The binder covers a surface of a PAS domain-containing protein from Rhodospirillales that combines an exposed strand, neighbouring loops and short helices, with both greasy and charged side chains. It is a 93-residue minibinder that meets this surface mainly through its third strand and second helix. All structures and binding effects here are computed predictions, not experimental measurements.

Target sequence: MIVDLSEITDSEIHEFVAYWSSVKGEAFAPTWKQFNLPKLNPKLVPYVIVADAVYDPSGREVIDFVIRFWGTGQTEWKGADKTGKRTRDFPQYRGPEGWEEYLRVVQEKRPIASRDTVYRAQYGKRVNIEQIQVRAPLSDDGVNVTKVATFGCWSKV

Starting binder sequence: RIKWKDIKKAFFSLIRGENGNSYALRLKDEKGRVLLQGTVSVKGVDDKALKELHRQMRRIARRLASANVDFTPEEVRELFTQVDRAFLELLQA

Modelled complex:
């Protein structure tokens, strides 16, 4: 569920957003090269996803996203590695990890936070996990969102 | 639940896909089941950069295969953090 970033108290979420904000200058979003993920706190890096925005032939409307990087920490928590997949091919493309959250970033041209409860079977017991993610725009031309960078963190509820 | 002593093989290999090719570092058990993997899309990446990445990942794979009984979960996480960072360096080069 999309929530206001102001409702999020997790320090790692705010650390990711602070880095994003620190490198964008006067633009609404940093470029891919400005948002240098190897310089991000190494503890956050495994939990990053990077997706390319795919636009229609006119270049006016985003029509999909393709995953370029799916951090190994994301794989650990989500049980899947979606590198090379389109968001439209996700089983729940209208859900929290699907098309609608990525599209909101393009529409609003700002970081978009989400909070969800996910369920994991762990040692034969169902465990409730709070998933908090932030998706931030990147723009190589200063006009269009050209990539979306995601960072996530998880905690037991 | 990964038993790190079960790591028997590690590979860095090409994965073909409809949205472009990817490379993966995969840890496998004795039955060939993938225990953990890291992947990166290599669309548009220079051949020289790919050769260097390949060399780096093969070194990591050999380390994992040669010392599997000594690795803790934390040590494997640290190695995969290094893999994640190397993949991002490749994409941002």
């Amino acid at each position: 569920m999309i929530v206001d970033l102001s409702e999020i108290t997790d320090s790692e979420i705010h650390e990711f957003v602070a880095y994003w904000s620190s490198v964008k200058g006067e633009a609404f979003a940093p470029t891919w090269k400005q948002f240098n993920l190897p310089k991000l706190n190494p503890k956050l890096v495994p939990y990053v996803i990077v997706a390319d925005a795919v636009y229609d032939p006119s270049g006016r409307e985003v029509i999909d996203f393709v995953i370029r990087f799916w951090g190994t920490g994301q794989t650990e928590w989500k049980g899947a590695d979606k590198t090379g997949k389109r968001t439209r091919d996700f089983p729940q493309y209208r859900g929290p990890e699907g098309w609608e959250e990525y599209l909101r970033v393009v529409q609003e041209k700002r970081p978009i936070a989400s909070r969800d409860t996910v369920y994991r079977a762990q040692y034969g017991k169902r465990v409730n996990i709070e998933q908090i993610q932030v998706r931030a725009p990147l723009s190589d031309d200063g006009v269009n969102v050209t990539k979306v960078a995601t960072f996530g963190c998880w905690s037991k509820v | 639940r990964i038993k790190w002593k079960d790591i028997k093989k590690a590979f860095f290999s090409l994965i073909r896909g409809e949205n472009g090719n990817s490379y993966a570092l995969r840890l496998k058990d004795e039955k060939g089941r993938v225990l953990l993997q890291g992947t990166v899309s290599v669309k548009g990446v220079d051949d020289k950069a790919l050769k260097e990445l390949h060399r780096q990942m093969r070194r990591i794979a050999r380390r994992l295969a040669s010392a599997n009984v000594d690795f803790t979960p934390e040590e494997v996480r640290e190695l995969f953090t290094q893999v994640d960072r190397a993949f991002l360096e490749l994409l941002q080069a």

Every mutation is in the binder, and each variant is built from and compared with the running best, initially the starting design.

What does F80W+F87Q do in the second helix? The variant is predicted to bind more weakly. W80 rests against target T72, as the phenylalanine did, but Q87 only grazes target F69, which F87 lay against. Losing that aromatic pairing is a plausible cost, although the two mutations cannot be judged separately.

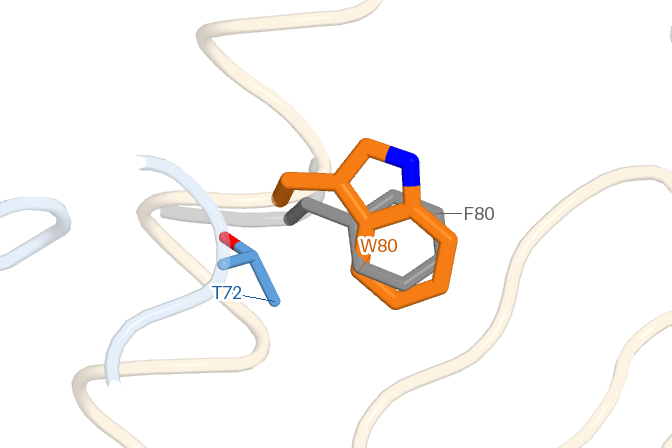
F80W is shown near target T72, with the old side chain gray, the new one orange and the target's residues blue. Only one of the repeated predictions is pictured each time, with dashes for its possible hydrogen bonds; only those that persist from model to model count as bonds in the text.

How does V40Q+D84V, spanning the third strand and second helix, fare? It is predicted to be very harmful, and no reliable bound arrangement emerges. Binder V40 hardly reached the target, whereas binder D84 sits against target P46, F69, G71 and T72, hydrogen-bonding to both the backbone and side chain of T72. Valine cannot make those bonds, so D84V is the likelier, though unproven, cause.

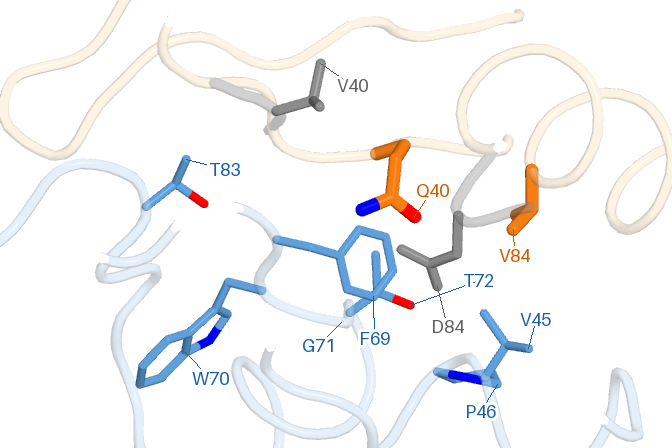
V40Q+D84V is shown with target P46, F69, G71, T72 and T83.

What happens with D84H alone? The design is predicted to bind far more weakly, again without a dependable placement. Histidine can form hydrogen bonds, but its larger, mostly neutral ring is probably a poor substitute for a compact carboxylate beside the backbone of target T72.

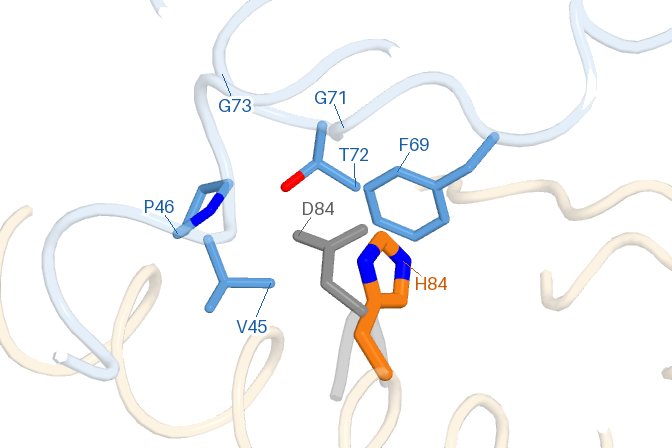
D84H is shown among target P46, F69, G71 and T72.

What is the effect of T39Y in the third strand? It is predicted to be harmful. Binder T39 hydrogen-bonds to target D81 and T83, while tyrosine only leans on them. Bonds from binder Q37 to target D81 and between the backbones of binder S41 and target R68 also disappear, suggesting that the bulky ring displaces the strand.

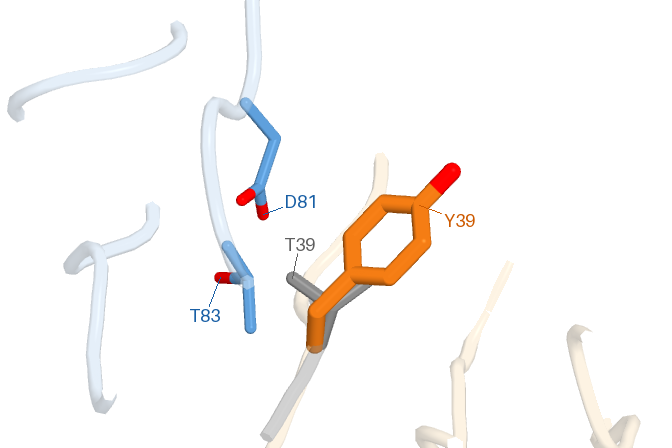
T39Y is shown beside target D81 and T83.

Where does D84P leave the design? It is predicted to bind much more weakly, and its position on the target becomes uncertain. Proline cannot reproduce the aspartate's hydrogen bonds to target T72, and it may also distort the binder's helix.

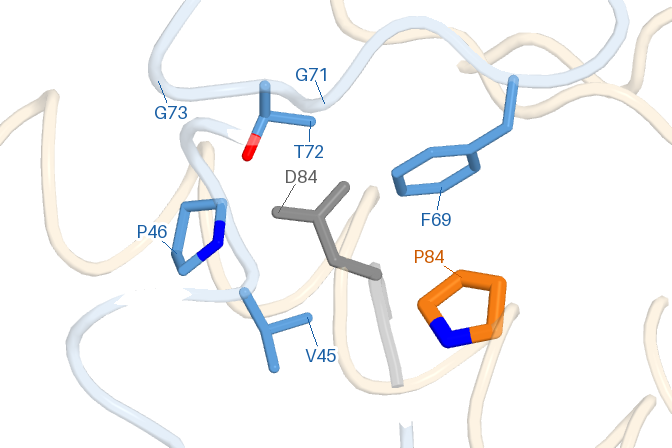
D84P, laid onto the earlier design's pose, is shown with target P46, F69, G71 and T72.

What comes of R77K+A86V, both in the second helix? The pair is predicted to be very harmful. Lysine keeps the salt bridge to target E76 but loses arginine's contact with target P46 and its contact and hydrogen bond with target T72. Binder position 86 has no lasting target contact with either side chain, and binder D84 and R85 lose some packing. These contacts do not settle which mutation causes so large a drop.

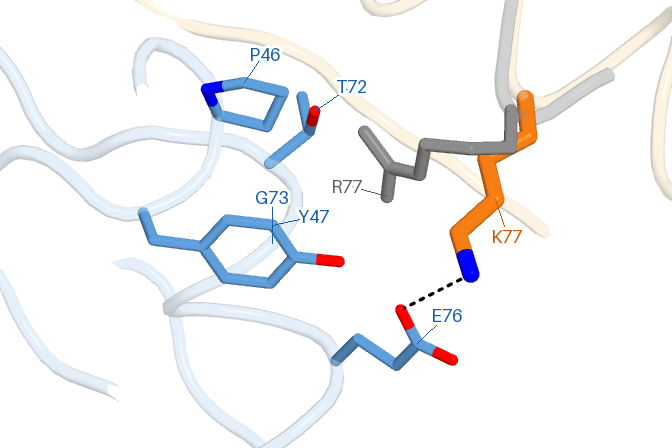
R77K is shown near target P46, T72 and E76.

How does S41L in the third strand compare? It is predicted to bind more tightly and becomes the running best. Serine's side-chain hydrogen bond to target R68 goes, but the backbone pairing stays and the binder's backbone makes another bond to that residue. Leucine lies against both R68 and G84 of the target, so the gain may come from covering more surface without disturbing the strand.

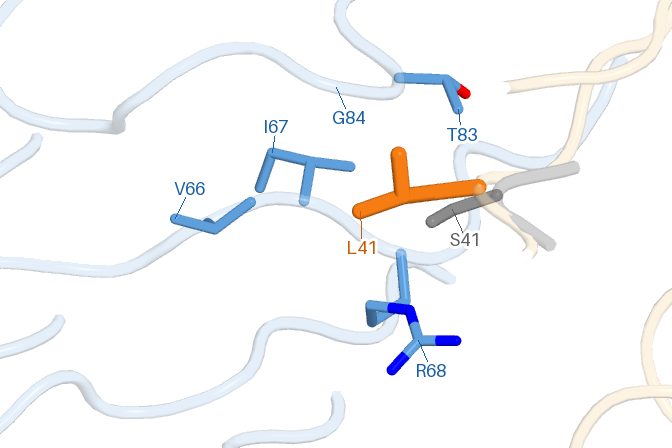
S41L is shown with target V66, R68 and G84.

What does Q92D do at the end of the second helix? With S41L carried forward, it is predicted to be very harmful. Binder Q92 hydrogen-bonds to the backbone of target W32, F35 and L37 and touches target W32 and N36. Aspartate loses all of this, making only a bond from its own backbone to target K33. It is shorter and lacks the amide's hydrogen-bond donor, which probably explains the loss.

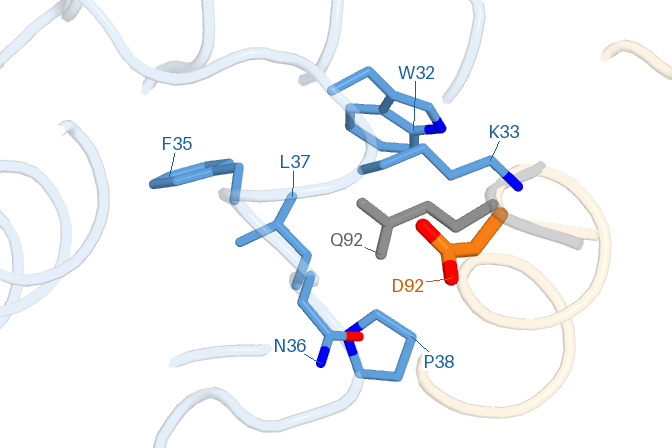
Q92D is shown with target W32, K33, F35, N36 and L37.

What about F80Q, also in the second helix? This variant is predicted to bind more weakly. Glutamine stays against target T72, reaches target P46 and adds a hydrogen bond to target E76, while binder T81 loses touch with P46. The contacts do not explain the decline, and they show that an added hydrogen bond need not improve a design.

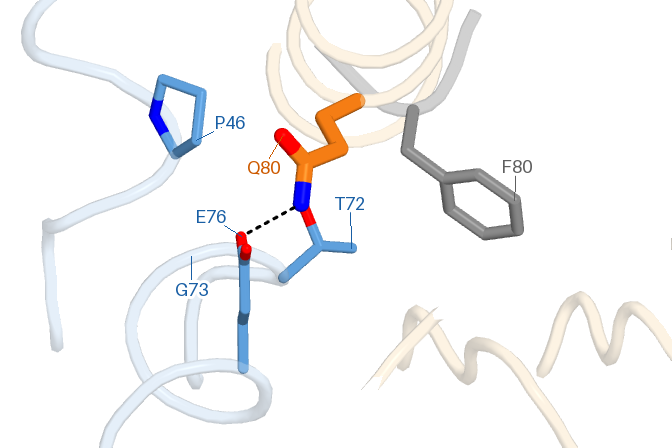
F80Q is shown near target P46, T72 and E76.

How does L41Y change things? It is predicted to be harmful. Tyrosine still covers target R68 and G84, but the backbone hydrogen bonds to R68 vanish, and binder N19 leaves target V66. The ring may be too large to let the two strands pair.

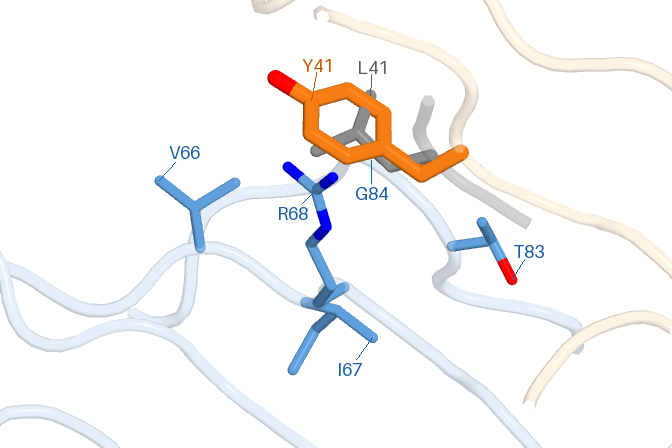
L41Y is shown with target V66, R68 and G84.

What follows from Q37L+L41V in the third strand? The design is predicted to bind far more weakly. Binder L37 cannot make glutamine's hydrogen bond to target D81. Binder V41 touches target T83 in place of R68 and G84, and the backbone pairing is lost, as are the bonds from binder N19 to target G84 and R86. This whole edge seems to loosen, and either mutation could be responsible.

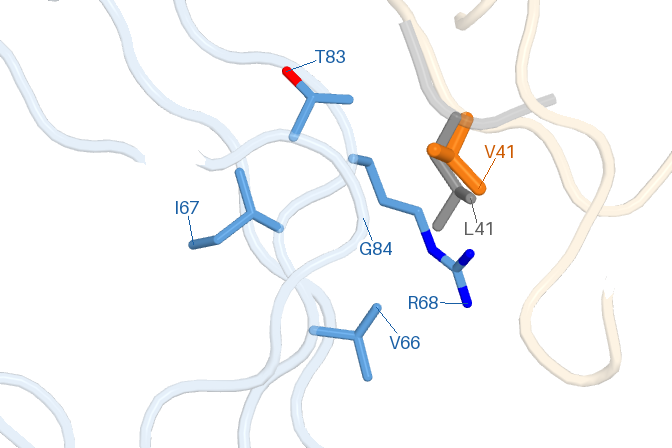
L41V is shown with target R68, T83 and G84.

How does L91Q, late in the second helix, turn out? It is predicted to be very harmful, leaving no trustworthy model of the complex. Binder L91 lies against target R68, and its backbone hydrogen-bonds to target W32. A polar amide probably suits this spot less well than leucine, which can cover the hydrocarbon stretch of an arginine.

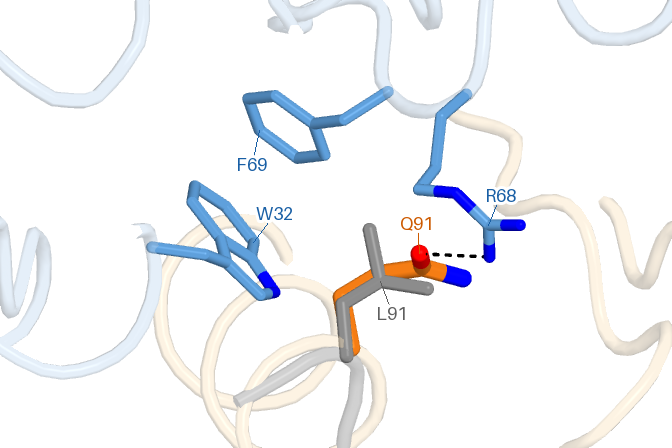
L91Q is shown with target W32, R68 and F69.

What is the result of T39S+R85V, in the strand and helix respectively? The pair is predicted to be helpful and joins S41L in the running best. Serine keeps threonine's hydrogen bonds to target D81 and T83. Valine gives up arginine's bond to the backbone of target P38, but nestles against target P38, P42 and V45, where arginine lay against only V45. Binder L88 and L91 also reach target W32. A closer hydrophobic fit is a reasonable explanation, though neither mutation is tested alone.

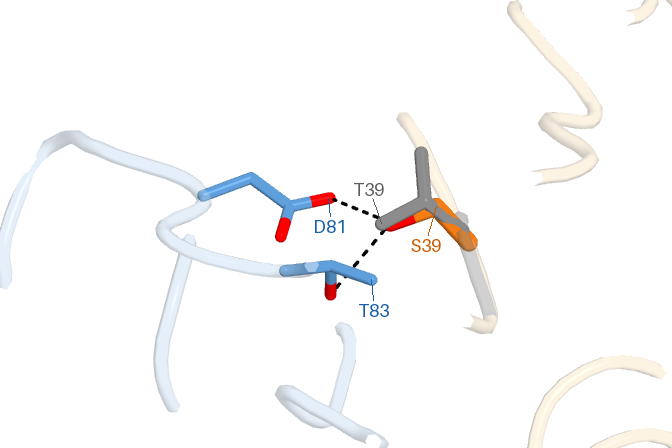
T39S is shown beside target D81 and T83.

What does Q92E do to this design? It is predicted to bind more weakly. Glutamine's bonds to the backbone of target W32 and F35 are gone, and glutamate merely brushes target W32, K33 and N36. Since glutamate matches glutamine in length, the missing donor or added charge probably matters, as with aspartate.

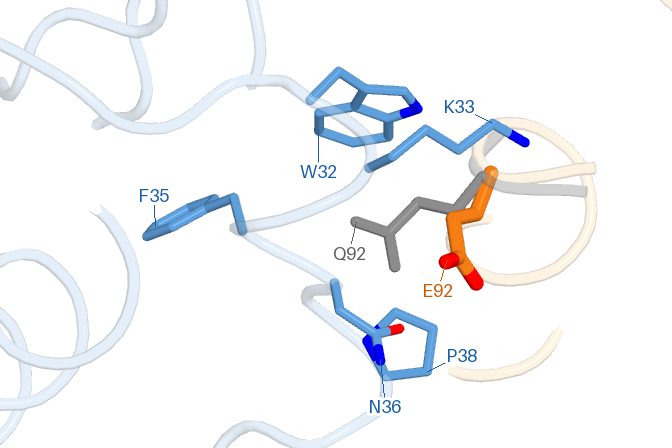
Q92E is shown with target W32, K33, F35 and N36.

How does D84V+F87V in the second helix perform? It is predicted to be very harmful, with no convincing bound arrangement. It removes both the carboxylate that bonds to target T72 and the ring that meets target F69. Their shares are unknown, but the result fits every other replacement of binder D84.

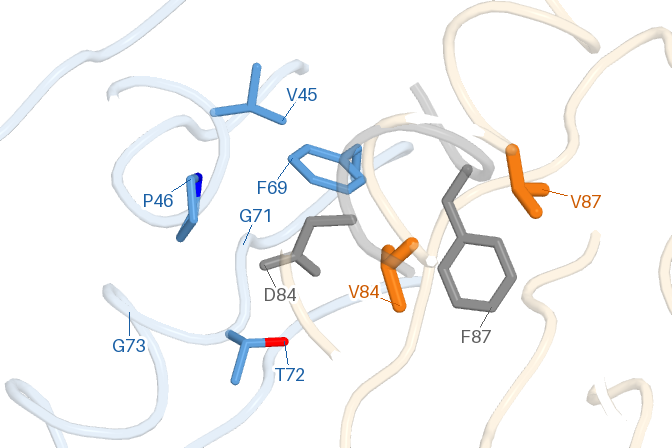
D84V+F87V, laid onto the earlier design's pose, is shown with target P46, F69, G71 and T72.

The best design overall carries T39S+S41L+R85V. It is predicted to bind far more tightly than the start, with a confidently modelled interface.

Final binder sequence: RIKWKDIKKAFFSLIRGENGNSYALRLKDEKGRVLLQGSVLVKGVDDKALKELHRQMRRIARRLASANVDFTPEEVRELFTQVDVAFLELLQA

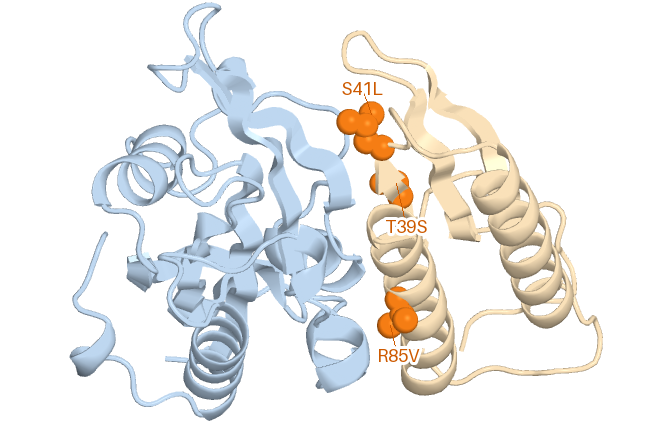
The whole final complex is shown with the target pale blue, the binder pale orange and the side chains that differ from the start as orange spheres.

Along the binder's strand, the predictions favor backbone pairing with target R68, leucine at position 41, and a small hydroxyl side chain at 39 for target D81 and T83. Binder Q37 and N19 add hydrogen bonds to the same target loop. Tyrosine at 39 or 41 is best avoided.

Along the binder's helix, they favor aspartate at 84 for target T72 and glutamine at 92 for the backbone of target W32 and F35. Around these polar anchors, the favored design places nonpolar F80, V85, F87, L88 and L91 over target T72, P38, P42, V45, F69 and W32, and keeps binder R77 paired with target E76. The evidence for binder positions 37, 77, 85 and 87 comes only from paired mutations, and 88 and 19 are never varied. The predictions argue against replacing binder D84, putting an acid at 92, or exchanging the nonpolar side chains at 80 and 91 for glutamine.